Nanobody replacements at a helical patch on TsaE

An arginine on one of the helices of TsaE offered a binder both a positive charge to pair with and a long side chain to lie against. Nearby were leucines, alanines, a valine and several polar residues. This patch of the gammaproteobacterial tRNA threonylcarbamoyladenosine biosynthesis protein was the target for a nanobody. All structures and effects on binding came from a computer model, and none was measured.

Target sequence: MKIENELEMLQAGAVFAKGLRPGLLIFLIGDLGAGKTTFVRGVLRALGHVGAVKSPTYNIVEPYELDNQLFYHFDLYRVSDAEELEYMGIRDYLRTDTISFVEWPDKGEGILPVADVVINFTINGTKRVLEMVAK

Starting nanobody: QVQLQESGGGLVQSGGSLRLSCAASRNILSFVVMGWYRQAPGNQRELVASIYGRGPTDYVDSVKGRFTISRDIAENTVYLQMNSLNPEDTAVYYCKGLTFERGIVDEYWGKGTQVTVSS

Structure prediction before any mutation:
Amino acid sequence: MKIENELEMLQAGAVFAKGLRPGLLIFLIGDLGAGKTTFVRGVLRALGHVGAVKSPTYNIVEPYELDNQLFYHFDLYRVSDAEELEYMGIRDYLRTDTISFVEWPDKGEGILPVADVVINFTINGTKRVLEMVAK
Amino acid sequence: QVQLQESGGGLVQSGGSLRLSCAASRNILSFVVMGWYRQAPGNQRELVASIYGRGPTDYVDSVKGRFTISRDIAENTVYLQMNSLNPEDTAVYYCKGLTFERGIVDEYWGKGTQVTVSS
């Protein structure tokens, strides 16, 4: 899927939101500036969220509750040791009744479970390419 | 069959305002997202504003504070209020809608309406 700009990335997230079900774990893989957070913003926009959506790089996790569905947005960029996720209790976030988006999931290797969906973000000049793999 | 029809374009002086309309042949709440695109001569078509089915809106930086996307659900119409227009806003403006039904994404376009901003 080719993405021409920021608004198209938001639209891609909005379309993805229509397929969400409770319990999904989604990994977002790509370099800095590849559009991972913009995609999550599009998902949350489609579900009625009007506020800011920023990557929780320092806080690691940001919760959202929309239509009685609890979402978590993780950014693991600053995680230096995957065992930090154990100490923060990440297993309590990843339940069968939550939906979680994880940026930089490689930082949690060995602790994170297998994702239900992996989205790869590739930078191609001013454009982006998304590849989605269901597990 | 979904149809989108734009109207409201025309010639306006710099600093002026126009309101574009996009009439849809189906309930606009059934769209995942609707948006306005524009295409200036020699350029690629660019998305400038979006409105989601649940109501949130988004804009590209170049139009924030000047353009407002809105809708009238009873009339099945999406609007683009364009204020403080400048010659760089000159383009054909297109309405687009996206649907997602039974795992299928469908894309619908209007025919476009010309906006010309004179200096």

Numbering is sequential along each chain, with no antibody scheme applied. At the start, the binder's CDR2 formed salt bridges from Asp58 to target Arg45 and from Arg54 to target Asp67, while CDR1 and CDR3 covered target Gln11, Ala14, Val15 and Lys18. Each design was built on, and compared with, the best so far, called the incumbent.

The first design combined S50T and R54K in CDR2, and predicted binding improved. Lys54 kept the salt bridge to target Asp67 and the contact with Leu47, and also reached Ala46 and Gly48. Position 50 traded a glancing contact with target Gln11 for one with Leu7. Binder Tyr52 and Asp58 gained packing against target Ala46 and Arg45, respectively. A snugger loop may explain the gain, though neither replacement was isolated. Both were carried forward.

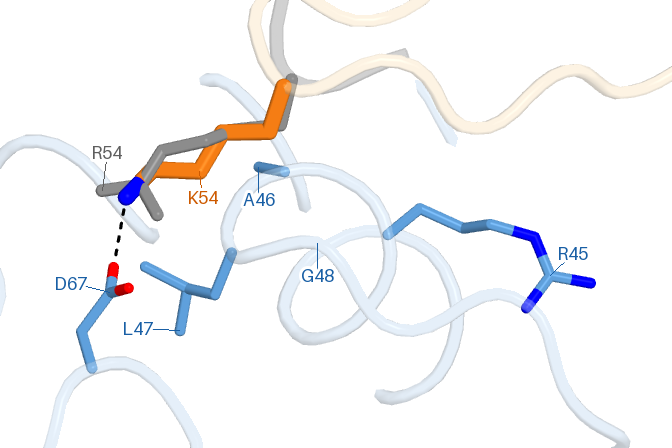
R54K beside target Ala46, Leu47, Gly48 and Asp67, with the old side chain gray, the new one orange and target residues blue. In every panel, a dashed line is a polar contact in that particular model; only those that persist from model to model count as bonds in the text.

With V33N, Y52Q and D58Q, predicted affinity fell sharply. In the incumbent, Val33 had rested on target Gln11, Tyr52 on Ala14, Arg45 and Ala46, and Asp58 had paired with Arg45. The model could not place the variant reliably. The three amides removed nonpolar surface and a charge together, so the cause remained open.

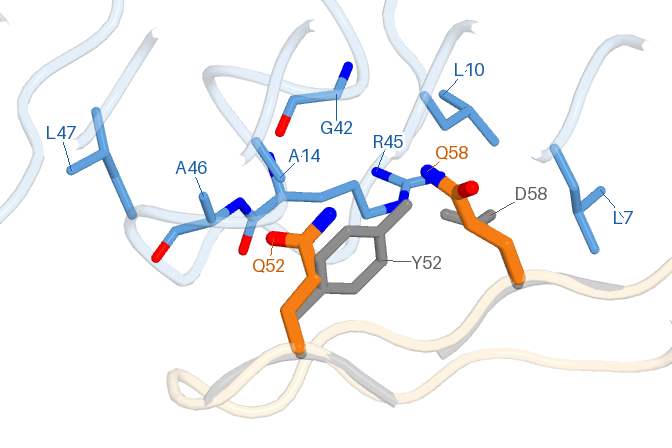
Y52Q and D58Q, overlaid on the earlier pose, near target Leu10, Ala14, Arg45 and Ala46.

D58E alone was disfavored by the calculation. Glutamate preserved the salt bridge to target Arg45 and the contact with Leu10, but lost aspartate's packing against the arginine. The extra methylene probably fitted less neatly, and Asp58 stayed.

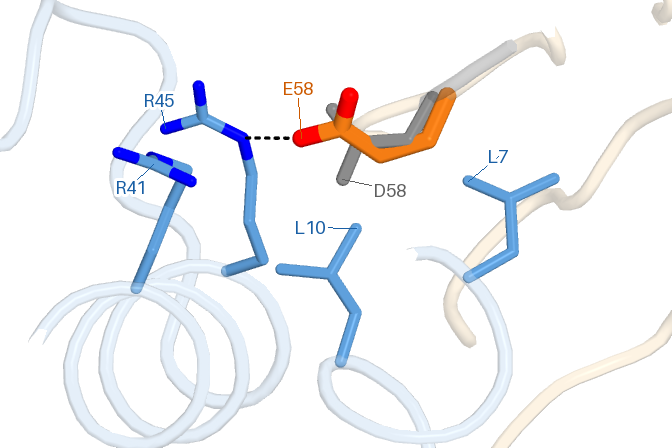
D58E with target Leu10 and Arg45.

V32Q in CDR1 made the nanobody much less likely to bind, by the model. Valine had sat against target Ala14, Val15 and Lys18, and no dependable pose emerged with glutamine. A longer, polar side chain presumably suited this largely nonpolar surface poorly.

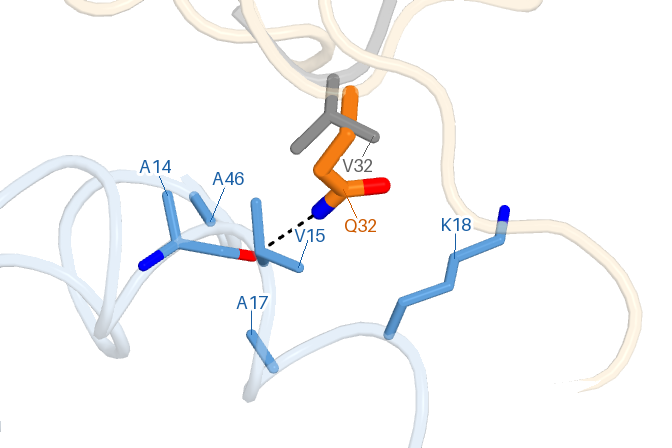
V32Q facing target Ala14, Val15 and Lys18.

Pairing Y52A with P56E greatly reduced predicted binding. The two binder rings had shared target Arg45, with Tyr52 also covering Ala14 and Ala46, and Pro56 covering Gly48 and Val50. The variant's placement was uncertain. Any attraction between the new glutamate and the arginine apparently could not offset the loss of the rings.

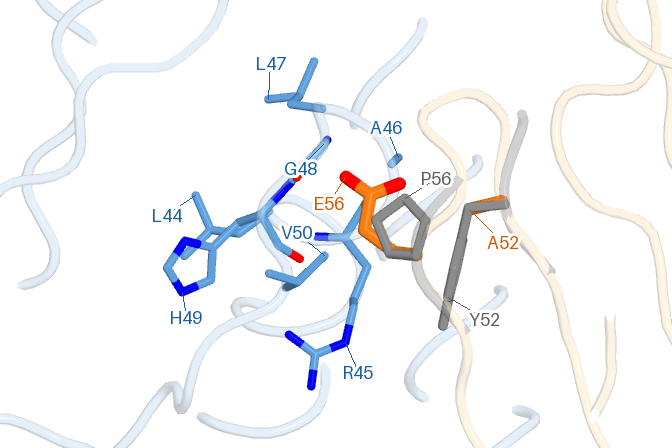
Y52A and P56E, superimposed on the earlier pose, by target Arg45, Ala46, Gly48 and Val50.

V32I left predicted binding essentially unchanged. Isoleucine still met target Ala14 and Lys18 but no longer Val15, and binder Tyr52 lost its contact with target Ala46. Set beside the glutamine result, this suggested that nonpolar character mattered more here than exact size. The incumbent kept Val32.

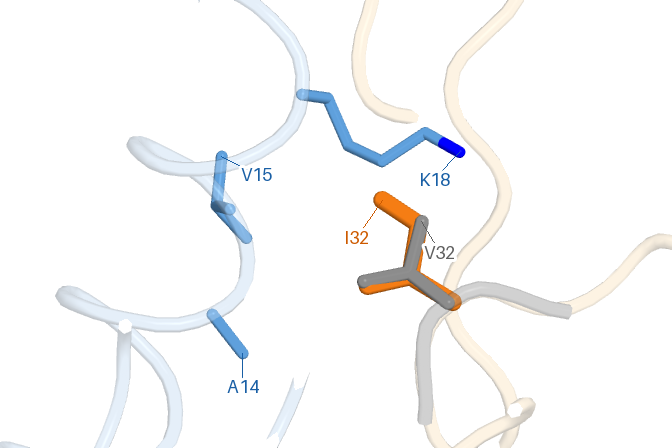
V32I next to target Ala14, Val15 and Lys18.

K54L together with T57D was predicted to be very harmful. Lys54 had paired with target Asp67, whereas Thr57 had only brushed Arg45, and the variant gave no trustworthy complex. Leucine cannot form a salt bridge, which offered a likely explanation, although the new aspartate may have contributed.

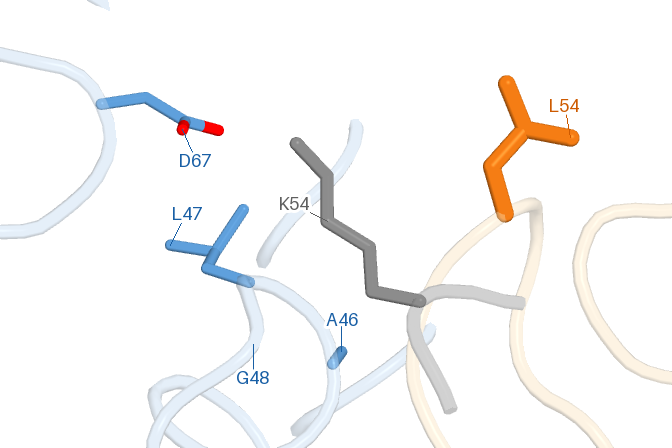
K54L near target Leu47, Gly48 and Asp67.

The calculation strongly disfavored K54D with L98A. The first replacement put a negative charge where lysine had faced target Asp67, and the second shortened a CDR3 side chain that had leaned on target Gln11. Repulsion and lost packing were both plausible, but there was no reliable structure to examine.

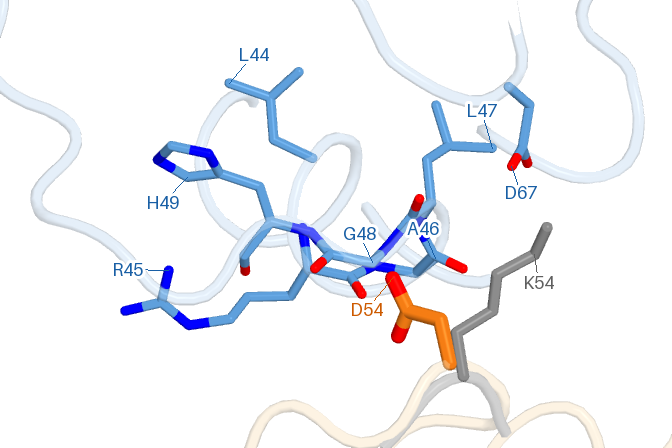
K54D, laid onto the earlier pose, with target Leu47, Gly48 and Asp67.

When Y52A was tried by itself, predicted affinity fell steeply. A methyl group could hardly span target Ala14, Arg45 and Ala46 as the tyrosine had, and the model settled on no convincing arrangement. This replacement was thus enough for a large loss even without P56E.

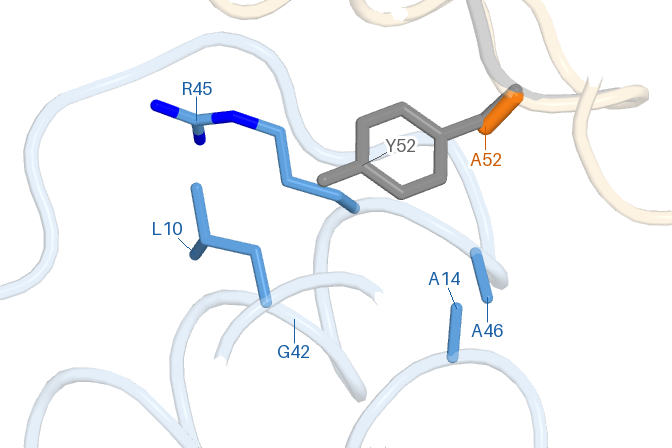
Y52A on the earlier pose, among target Ala14, Arg45 and Ala46.

A design carrying T50S, Y59G and L98D had much reduced predicted binding. Thr50 had only grazed target Leu7, Tyr59 had made no steady contact, and Leu98 had lain against target Gln11. No pose could be assigned with confidence. A charge in place of leucine, or a backbone loosened by glycine, might have been responsible.

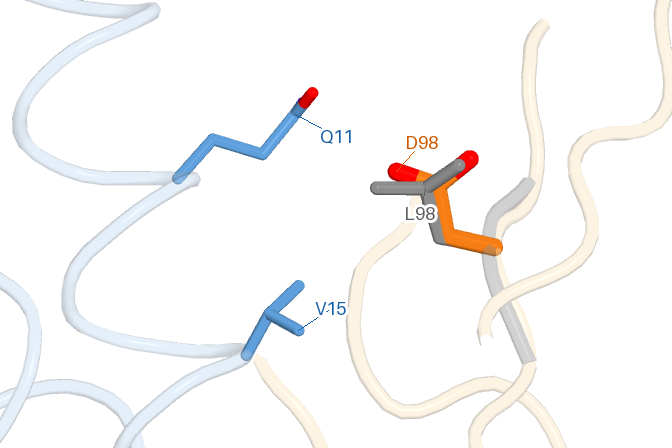
L98D, overlaid on the earlier pose, beside target Gln11 and Val15.

Y52D was heavily disfavored by the calculation. Although the tyrosine had touched target Arg45, an acid in its place yielded no credible pose. The position seemed to need a broad packing surface more than a complementary charge.

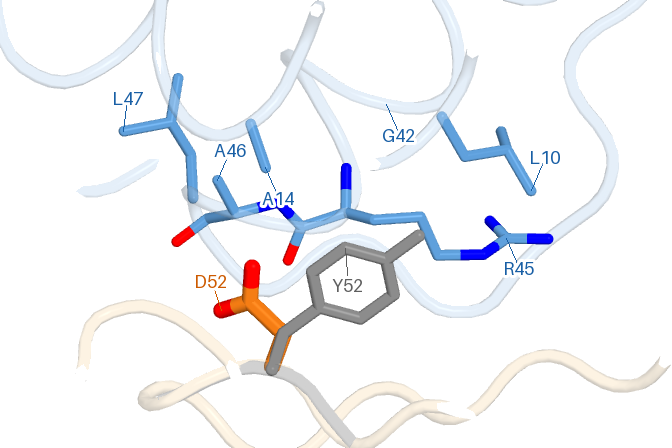
Y52D, set on the earlier pose, near target Ala14, Arg45 and Ala46.

With Y52W, the nanobody was far less likely to bind, by the model. Tryptophan kept an aromatic face for target Ala14, Arg45 and Ala46, yet could not be placed reliably. Its larger ring may not have fitted, or tyrosine's hydroxyl may have mattered. The incumbent retained Tyr52.

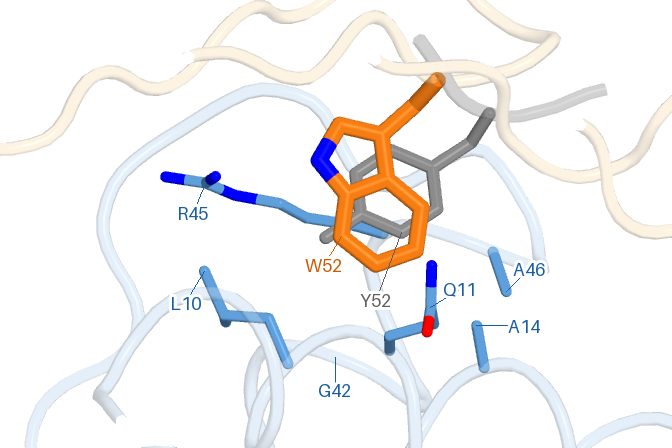
Y52W with target Leu10, Ala14, Arg45 and Ala46.

The next design joined G53N to F100Y, and predicted affinity rose greatly. Position 53 had no steady target contact before or after. Phe100 had touched target Val15 and Lys18, while Tyr100 kept only Lys18. The binder's framework Leu47 gained target Glu8, but binder Val32 lost target Ala14 and Tyr52 lost Ala46. These contacts did not explain so large a gain. Asparagine may have restrained CDR2, or tyrosine may have suited an exposed edge. Both replacements entered the incumbent.

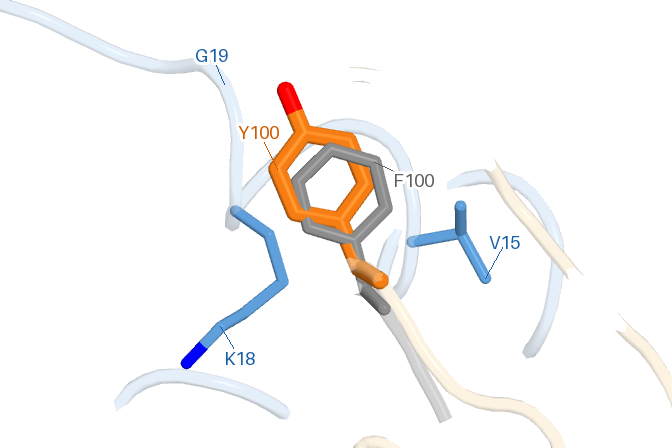
F100Y alongside target Val15 and Lys18.

Y100K improved predicted binding further. The new lysine lay against target Val15 and Lys18 and donated a hydrogen bond to the Val15 backbone, while binder Tyr52 recovered target Ala46. Lysine's hydrocarbon stem can pack while its amine reaches a carbonyl at a helix end, which probably outweighed having another positive charge nearby. Lys100 was kept.

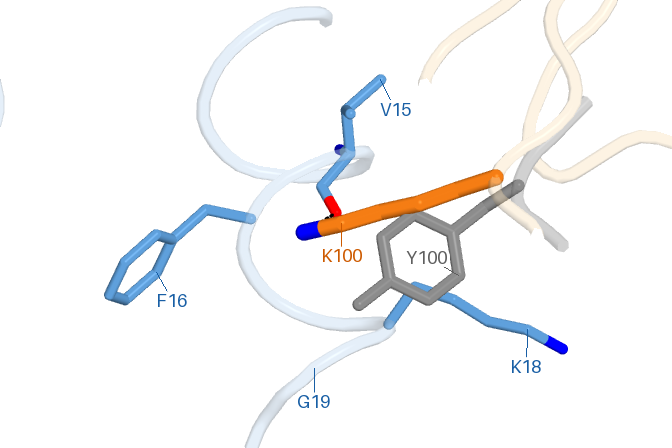
Y100K by target Val15, Phe16 and Lys18.

T50S, P56L and L98V were together predicted to be helpful. Leu56 covered target Arg45, Gly48 and Val50 as proline had. Ser50 only skimmed target Leu7 and Gln11, where Thr50 had by then packed against Leu7. Val98, like the incumbent's leucine, made only faint contact with target Gln11 and Val15. New hydrogen bonds ran from binder Gln44 to target Lys127, from binder Lys96 to target Gln11, and from the binder's Thr57 backbone to target Arg45. Binder Tyr52 and Lys54 lost packing on target Arg45 and Gly48, respectively. The gain may have come from a small resettling of the interface, with no single replacement clearly responsible. All three were carried forward.

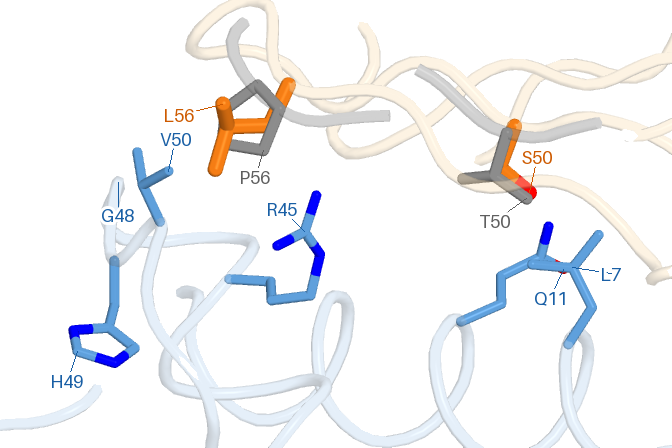
P56L and T50S with target Leu7, Gln11, Arg45, Gly48 and Val50.

After S50G and Y59I, predicted binding was about the same. Both positions stayed at the fringe of target Leu7, with position 50 also near Gln11. Binder Tyr37 moved its hydrogen bond from target Gln11 to Glu8 and packed there, while Gln11 exchanged its bond with binder Lys96 for one with the Met34 backbone. These trades appeared to cancel, and the incumbent stood.

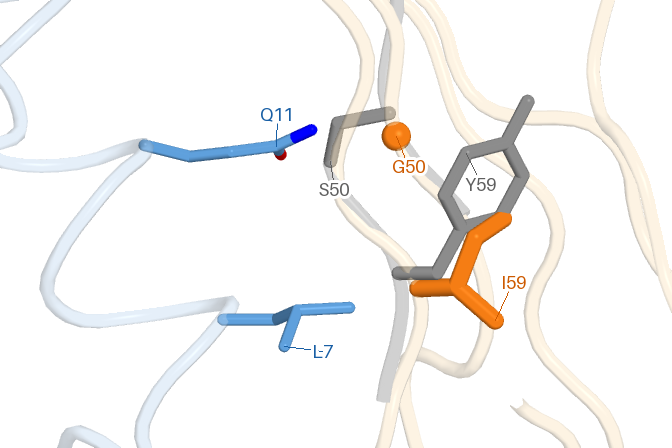
S50G and Y59I near target Leu7 and Gln11.

The best design overall therefore carried G53N, R54K, P56L, L98V and F100K, with position 50 back at serine. Its predicted binding was greatly improved over the start, and its interface was modelled with confidence.

Final nanobody: QVQLQESGGGLVQSGGSLRLSCAASRNILSFVVMGWYRQAPGNQRELVASIYNKGLTDYVDSVKGRFTISRDIAENTVYLQMNSLNPEDTAVYYCKGVTKERGIVDEYWGKGTQVTVSS

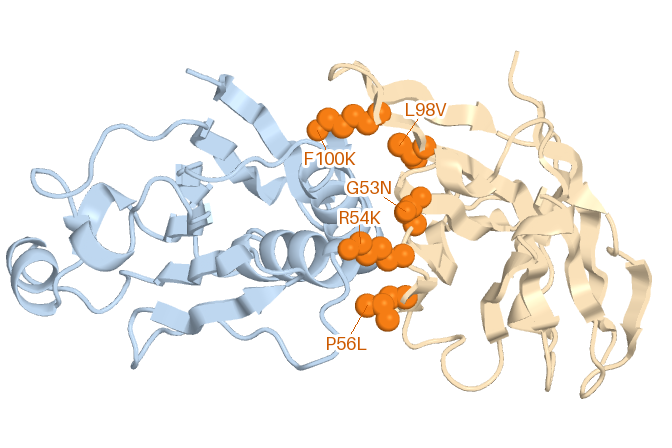
The whole final complex, with the target pale blue, the binder pale orange and side chains that differ from the start as orange spheres.

The predictions favored a binder whose CDR2 fitted closely around target Arg45. That meant tyrosine at 52 over target Ala14 and Ala46, a short acid at 58 paired with the arginine, a nonpolar residue at 56 beside target Val50, and a positive side chain at 54 for target Asp67. Near target Val15 and Lys18, they favored valine or isoleucine at binder position 32 and a lysine at 100 that reached the backbone. Binder Leu47 and Val60 covered target Leu7, and Tyr37 and Lys96 hydrogen-bonded to target Gln11, though these were never varied. Binder Asn53 and Val98 arrived in favored combinations without separate tests, and position 50 accepted several small residues. The clearest things to avoid were a smaller, acidic or bulkier residue at 52, glutamine at 32 and a longer acid at 58. Removing the positive charge at 54 also looked risky, although it was only tried alongside other replacements.